# Designing a minibinder for a Phytophthora retrotransposon gag domain-containing protein

The target is a retrotransposon gag domain-containing protein from Phytophthora.

Target sequence: MRAEAQSAAQASATNTASFAARPTTTKPVKMSVPTFDGKDSDSLVFWVREIEIALSAGQIYDARAQVAFALSNLGGRARAWAMACETATPGYFTSWSFMEQELRSTFLLANVAYRHRSSF

Starting binder: SEADKERKRLKEKYEKRAEELMEENKGKSFEEFRKIIKKLNKEMEKAFAELLEKNGGKLLKEIEDSIIDTKVFFALIPPLFFQQKKKREAAANN

Backbone model:
Amino acid sequence: MRAEAQSAAQASATNTASFAARPTTTKPVKMSVPTFDGKDSDSLVFWVREIEIALSAGQIYDARAQVAFALSNLGGRARAWAMACETATPGYFTSWSFMEQELRSTFLLANVAYRHRSSF
Amino acid sequence: SEADKERKRLKEKYEKRAEELMEENKGKSFEEFRKIIKKLNKEMEKAFAELLEKNGGKLLKEIEDSIIDTKVFFALIPPLFFQQKKKREAAANN
Repeated sequence: MRAEAQSAAQASATNTASFAARPTTTKPVKMSVPTFDGKDSDSLVFWVREIEIALSAGQIYDARAQVAFALSNLGGRARAWAMACETATPGYFTSWSFMEQELRSTFLLANVAYRHRSSF
Repeated sequence: SEADKERKRLKEKYEKRAEELMEENKGKSFEEFRKIIKKLNKEMEKAFAELLEKNGGKLLKEIEDSIIDTKVFFALIPPLFFQQKKKREAAANN
């Protein structure tokens, strides 16, 4: 169990000696990632990179924690969509990898290469 | 422009079609809703791709924006419909 109650209450004393299983599980306390709101597909690509950087920098390796972090950085219609999926099926996003795949499927244009220059 | 009018018409058509399909299939599971919408999404993207090609690539940005708007609308429909349906049924049944 860990740290939250201990660290907050024990900022000065860290006493509960508790089990000492500790500072190793670091979540980024202040990792700030831009919010993705689902209005622009190009911003998703950059947002995914920012999430990956933040997960690595914060040493967040647990799948549920990774998903929770990414969900907390969604806004607008992207957040509405993600929350609706989670509410309809608890645990819908089983991993960051699956969540990324679903975000790309939902918010990126298919066939970009076809639309790009195929008509010239 | 006429191409822009057709773009708006196409968006409205597919948004309405998604709602009709959800109502027609309201007895189905959430996963079945997702599959129905996924199929409609492929049709919608094809229709917008055809519109883009017929117009020589004109309105590319606007058509891309309409595709994304419609994809997001499609993605929201099944979970929201399913959830609203379950809440109304629970409240009504007591």

All structures and binding outcomes here come from computation rather than measurement.

## Around the target's Leu109

The first variant has leucine in place of the binder's Ile67, a third-helix residue resting against the target's Leu109. It is predicted to bind about as strongly as the starting design, which remains the working design. Leucine keeps the contact, so either hydrophobic shape seems to serve, although the binder's Lys71 loses its hydrogen bond to the backbone of target Leu108.

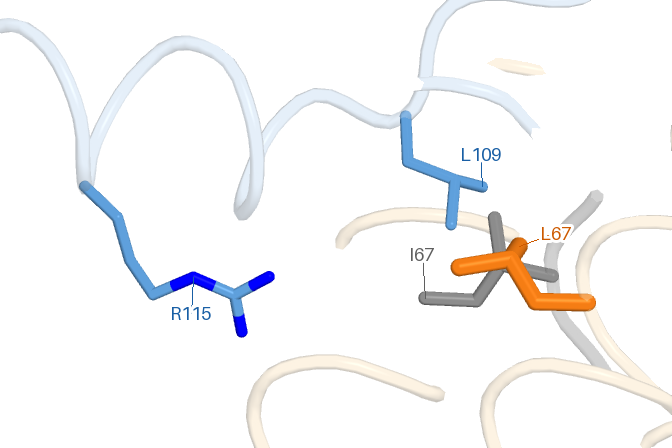
Leucine in place of Ile67 near target Leu109 and Arg115, with the old side chain gray, the new one orange and target residues blue. Dashes in these pictures mark polar contacts in a single prediction; the text follows the consensus of the predictions, so the two can differ.

Next comes isoleucine in place of Leu60, a binder loop residue with no lasting target contact. With this replacement, the binder is expected to track the working design closely, and Leu60 stays. Isoleucine makes no regular contact either, which probably explains the indifference.

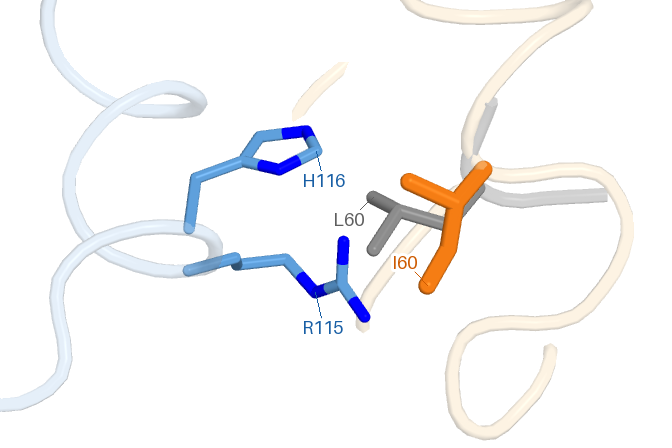
Isoleucine in place of Leu60, with target Arg115 and His116.

## Along the target's Ala84 to Leu109 stretch

One variant combines tyrosine in place of Arg34, phenylalanine in place of Ile68, leucine in place of Lys71 and arginine in place of Leu80. On the target, the original arginine hydrogen-bonds to Tyr92 and pairs with Glu102, the isoleucine touches Leu109, the lysine hydrogen-bonds to the Ser105 and Leu108 backbone, and the leucine meets Ala84. If I had to sum up the prediction in a word, it'd be worse. No reliable bound arrangement emerges. Losing the polar links could matter, but the blame can't be assigned.

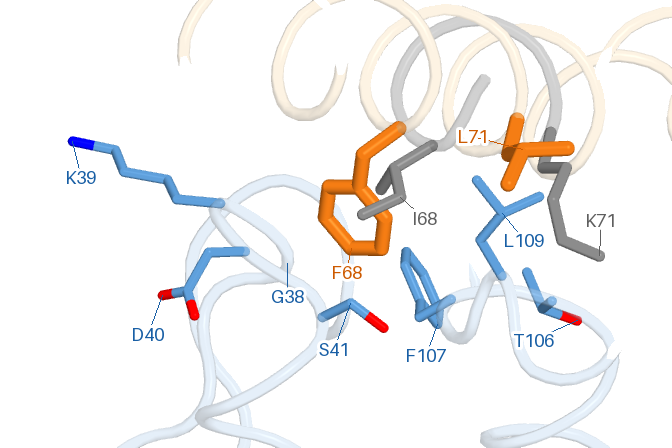
Phenylalanine in place of Ile68 and leucine in place of Lys71, with target residues including Thr106, Phe107 and Leu109.

Now take histidine in place of Lys71 alone, changing the binder residue that reaches the target backbone at Ser105 and Leu108. This variant is predicted to bind less strongly. The binder shifts, histidine touches target Thr106 and bonds to its backbone, and binder Glu53 meets target His116. Lysine's long, flexible chain and charged tip probably suit the original backbone carbonyls better than a short ring does.

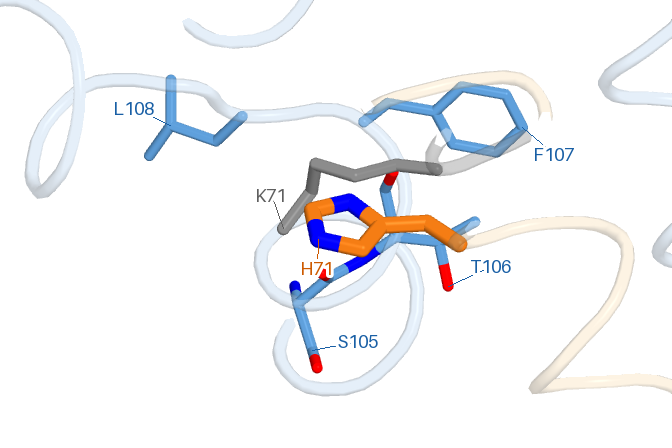
Histidine in place of Lys71, with target Ser105, Thr106, Phe107 and Leu108.

## The face around the target's Ala84 and Arg77

The next replacement is alanine in place of Pro79, which lies in the binder's third helix against target Ala84 and Cys85. With alanine included, the binder is predicted to outbind the working design by a wide margin, and this becomes the working design.

Alanine touches target Ala84 and Thr87, and the binder resettles. Its Asp65 gains a salt bridge to target Arg77, and its Ile68 reaches Arg77 and Phe107. Meanwhile, binder Phe30 leaves target Tyr92, and binder Arg34 loses its bonds to Tyr92 and Glu102. Proline lacks the backbone NH that helices use for hydrogen bonding, so I infer that alanine allows a more regular, better-seated helix.

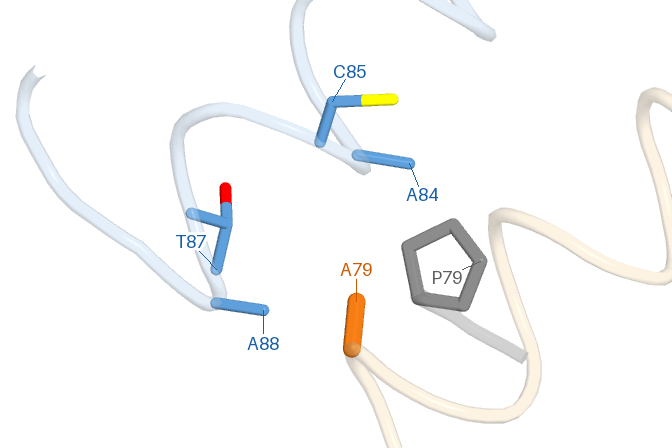
Alanine in place of Pro79, with target Ala84, Cys85, Thr87 and Ala88.

Further along that helix, try tryptophan in place of Phe82, which leans on target Ala88. In a word, the prediction is worse, and by a lot. Tryptophan meets target Thr87 instead and the binder moves, suggesting that the larger ring is hard to accommodate here.

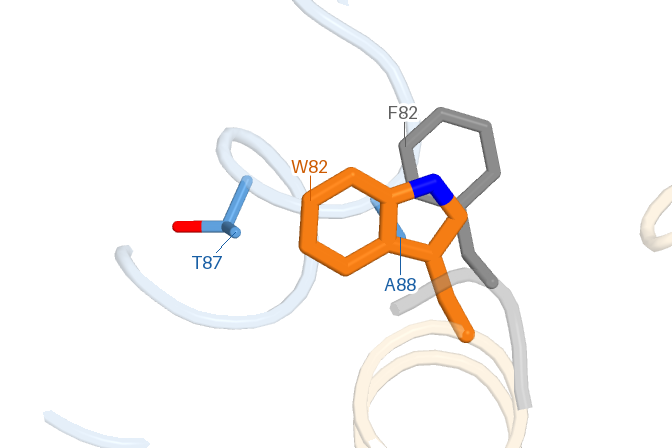
Tryptophan in place of Phe82, with target Thr87 and Ala88.

Another variant carries methionine in place of Glu64, aspartate in place of Ile67, phenylalanine in place of Val72 and tryptophan in place of Pro78. The original glutamate and isoleucine touch target Leu109, the valine sits among target Arg77, Trp81 and Phe107, and the proline grazes target Ala88. Predicted binding is much weaker, with no trustworthy placement on the target. A charge beside Leu109 or crowding by the new rings could be responsible, but neither is isolated.

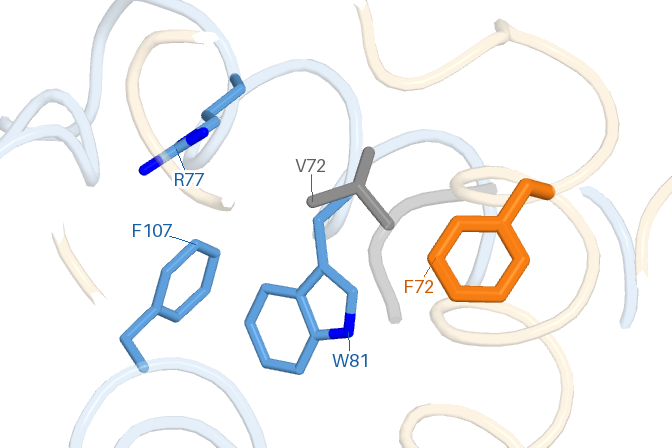
Phenylalanine in place of Val72, laid onto the earlier design's pose beside target Arg77, Trp81 and Phe107.

Then come leucine in place of Glu64, valine in place of Ile67, glutamate in place of Asp69 and asparagine in place of Lys71. The first two originally contact target Leu109, the aspartate pairs with target Arg77, and the lysine bonds to the target's Ser105 backbone while touching Thr106. With this set, the binder is expected to fall far short of the working design.

In the shifted complex, valine and glutamate keep their predecessors' partners, but leucine has no consistent contact and asparagine only brushes target Thr106 and Leu109. The lost backbone bond is a plausible contributor, though the replacements can't be separated.

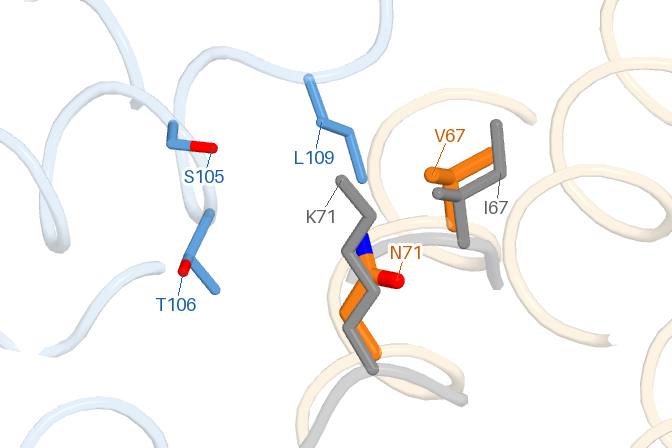
Asparagine in place of Lys71 and valine in place of Ile67, with target Ser105, Thr106 and Leu109.

Consider aspartate in place of Ile68, the binder side chain nestled among target Arg77, Phe107 and Leu109. My short summary of the prediction is much worse. No dependable complex forms in the model. Even with Arg77 nearby, burying a carboxylate in this largely hydrophobic patch probably costs too much.

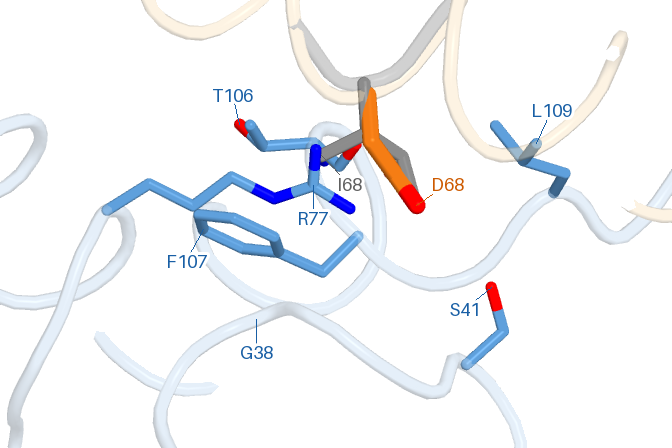
Aspartate in place of Ile68, laid onto the earlier design's pose with target residues including Arg77, Phe107 and Leu109.

Back at the binder's contact with target Ala88, the next variant has leucine in place of Phe82. It is predicted to bind about as strongly, and phenylalanine stays for now. Leucine only skims Ala88, so that contact appears to contribute little. This position seems to tolerate a smaller side chain more readily than a larger one.

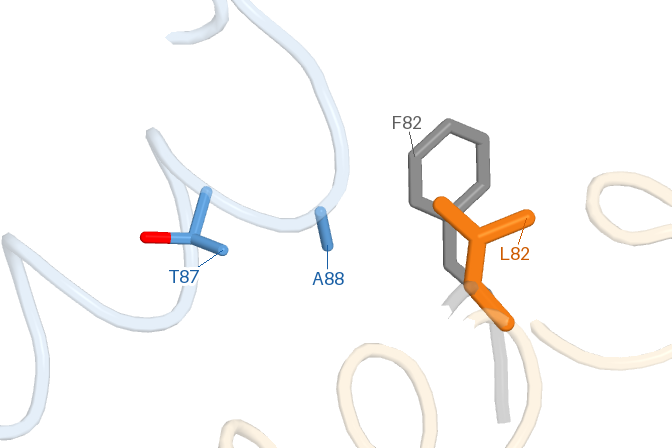
Leucine in place of Phe82, with target Thr87 and Ala88.

## Around the target's Ser105 and Trp81

Here we have glycine in place of Lys71, whose side chain bonds to the target's Ser105 backbone and lies along Thr106. As long as glycine is included, the binder is predicted to underperform the working design badly.

Glycine scarcely reaches Thr106, and the binder slides. Its Phe30 and Arg34 regain target Tyr92 and Glu102, but its Val72 trades target Arg77 for Thr106, and its Phe82 leaves target Ala88. Losing lysine's hydrogen bond probably hurts, and glycine may also loosen the helix.

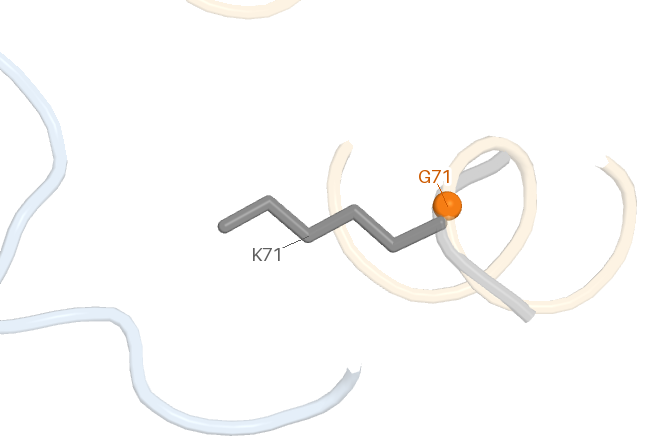
Glycine in place of Lys71, with the old binder laid onto the new pose and no target residue close enough to draw.

What about leucine in place of Lys71, at the same contact with target Ser105 and Thr106? I'd sum up the prediction as far worse. Leucine meets target Val112 in a displaced complex. The binder's second helix gains contacts with target Val112 and His116, while binder Val72 and Leu76 lose target Trp81 and Ala84. Leucine favors helices, so the shared problem with histidine, glycine and leucine is probably the missing long-reaching hydrogen-bond donor.

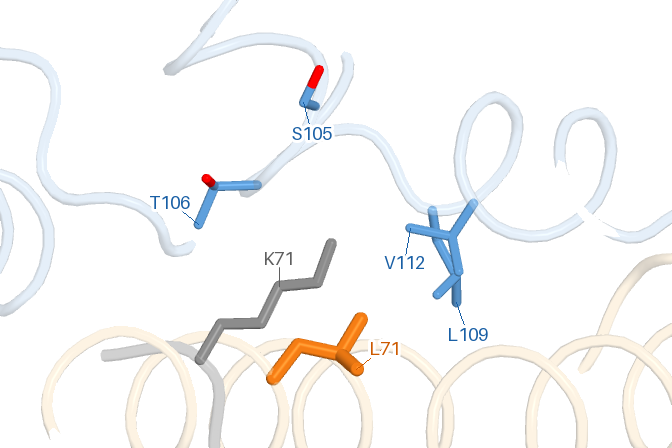
Leucine in place of Lys71, with target Ser105, Thr106, Leu109 and Val112.

Next door is methionine in place of Val72, the binder residue among target Arg77, Trp81 and Phe107. This variant is predicted to bind more strongly and becomes the working design.

Methionine keeps those partners, adds target Thr106 and forms a backbone hydrogen bond with Trp81. As the binder adjusts, its Phe30 recovers target Tyr92 and its Arg34 meets target Phe98 and Glu102, while its Phe82 leaves target Ala88. A longer, flexible hydrophobic chain probably fills this aromatic-lined space better than valine.

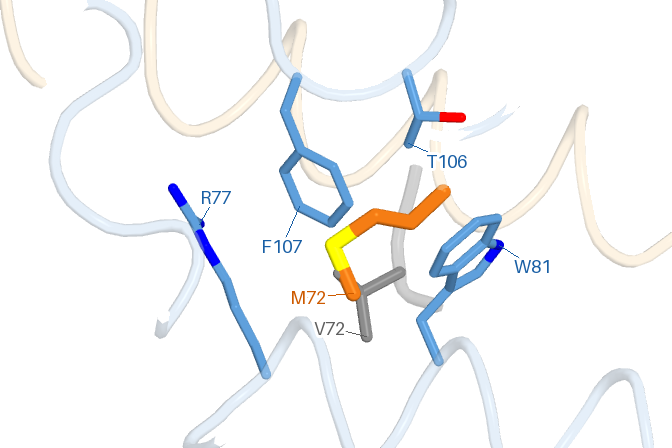
Methionine in place of Val72, with target Arg77, Trp81, Thr106 and Phe107.

One helical turn on, we have arginine in place of Ala75, which sits against target Trp81. With arginine there, the binder is expected to underperform the working design. Arginine keeps Trp81 and adds a salt bridge to target Glu102 and a hydrogen bond to target Ser105, while binder Phe30 loses target Tyr92. The new bonds don't explain the decline; perhaps fitting and partly burying a large charged group costs more than they return.

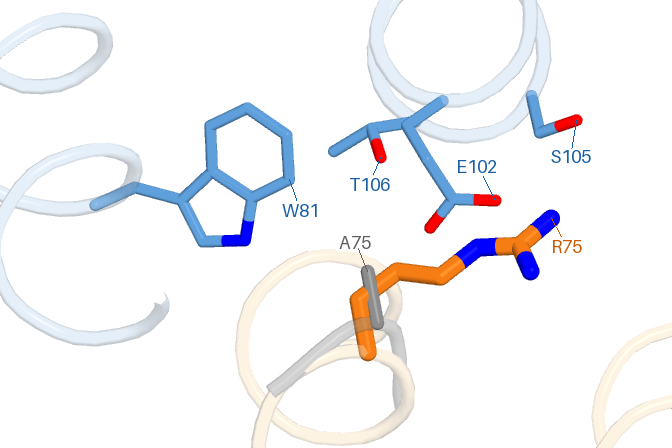
Arginine in place of Ala75, with target Trp81, Glu102, Ser105 and Thr106.

## Around the target's Ala88, Thr89 and Tyr92

This variant has glutamate in place of Gln83, a binder residue that touches target Ala88 and hydrogen-bonds to its backbone. The predicted verdict, briefly, is much worse. Glutamate still touches Ala88 but loses the bond, and binder Arg34 and Leu76 lose target Phe98 and Cys85. Glutamine's amide can donate a hydrogen to a backbone carbonyl, whereas a carboxylate cannot, which probably accounts for the drop.

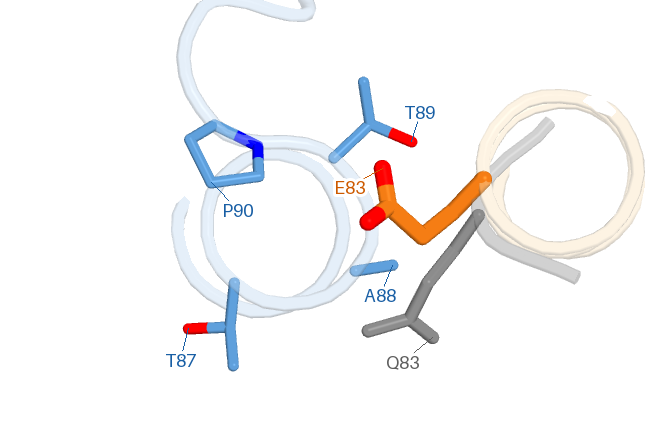
Glutamate in place of Gln83, with target Thr87, Ala88, Thr89 and Pro90.

Now combine arginine in place of Phe30, alanine in place of Glu45, phenylalanine in place of Ala75 and glycine in place of Ala79. On the target, the original Phe30 contacts Tyr92, Glu45 grazes Asn111 and Val112, Ala75 meets Trp81, and Ala79 touches Cys85 and Tyr92 with a backbone hydrogen bond to Thr89. The variant is predicted to bind far less strongly, and its position on the target is uncertain. Crowding at Trp81, a looser helix and lost aromatic packing are all possible causes.

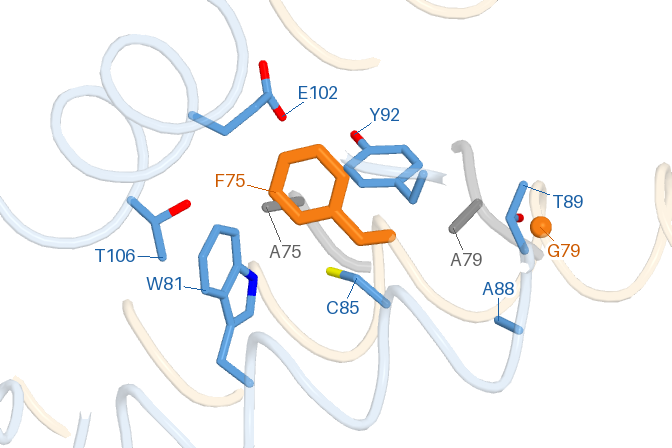
Phenylalanine in place of Ala75 and glycine in place of Ala79, with target residues including Trp81, Cys85, Thr89 and Tyr92.

Another combination has isoleucine in place of Leu52, glutamate in place of Leu60, isoleucine in place of Pro78 and lysine in place of Phe82. Neither original leucine holds a target contact, the proline brushes target Tyr92, and the phenylalanine touches target Thr89. With these included, the binder is predicted to outbind the working design, and all are kept.

The binder shifts so that Ile52 meets target Tyr114, Ile78 settles against target Tyr92, and Lys82 lies along Thr89 and Tyr92. Glu60 has no regular partner. Binder Phe30, Arg34 and Gln83 gain links to target Phe98, Gln101 and Thr89 respectively, while binder Met72 loses its backbone bond and Leu76 leaves target Cys85. Removing another helical proline and covering Tyr92 may help, but no single replacement can take the credit.

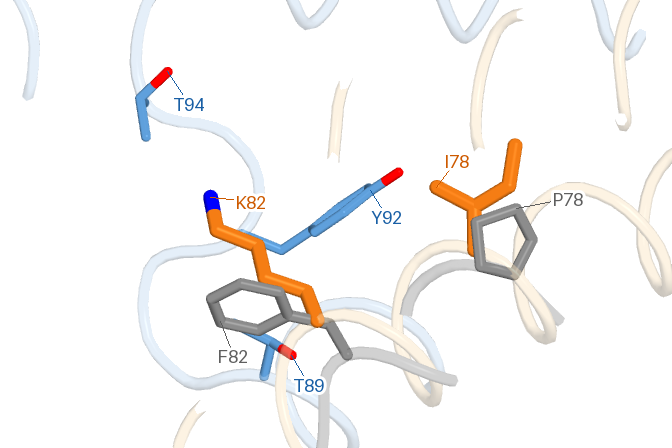
Lysine in place of Phe82 and isoleucine in place of Pro78, with target Thr89, Tyr92 and Thr94.

## The whole interface

That variant is the best overall, with a confidently modelled interface and predicted binding far better than the start. It carries Ile52, Glu60, Met72, Ile78, Ala79 and Lys82.

Final binder: SEADKERKRLKEKYEKRAEELMEENKGKSFEEFRKIIKKLNKEMEKAFAELIEKNGGKLEKEIEDSIIDTKMFFALIIALFKQQKKKREAAANN

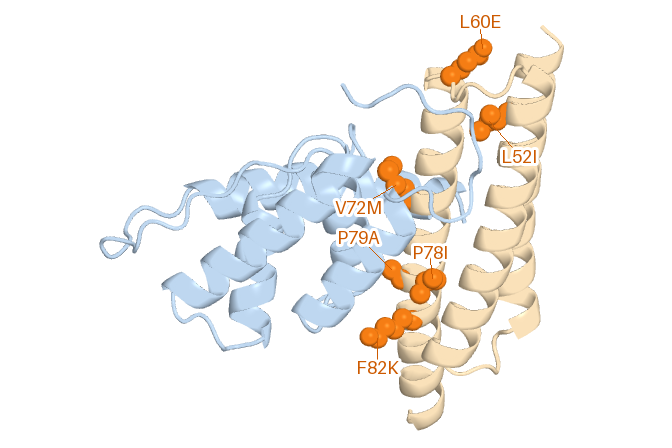
The final complex, with the target pale blue, the binder pale orange and side chains that differ from the start as orange spheres.

The predictions favor a binder whose third helix presents hydrophobic side chains to the target's Trp81, Phe107 and Leu109. That means isoleucine or leucine at binder position 67, isoleucine at 68 and flexible methionine at 72, with small alanines at 75 and 79. They also favor hydrogen-bond donors aimed at the target backbone: lysine at 71, and glutamine at 83 beside the target's Ala88 and Thr89.

Around that core, binder Phe30, Ile78 and Lys82 cover target Tyr92, and binder Arg34 and Asp65 pair with target Glu102 and Arg77, although these contacts are not shown to matter individually. The choices to avoid, going by the predictions, are proline at binder position 79, acidic residues at 68 or 83, arginine at 75, tryptophan at 82, and giving up the lysine at 71.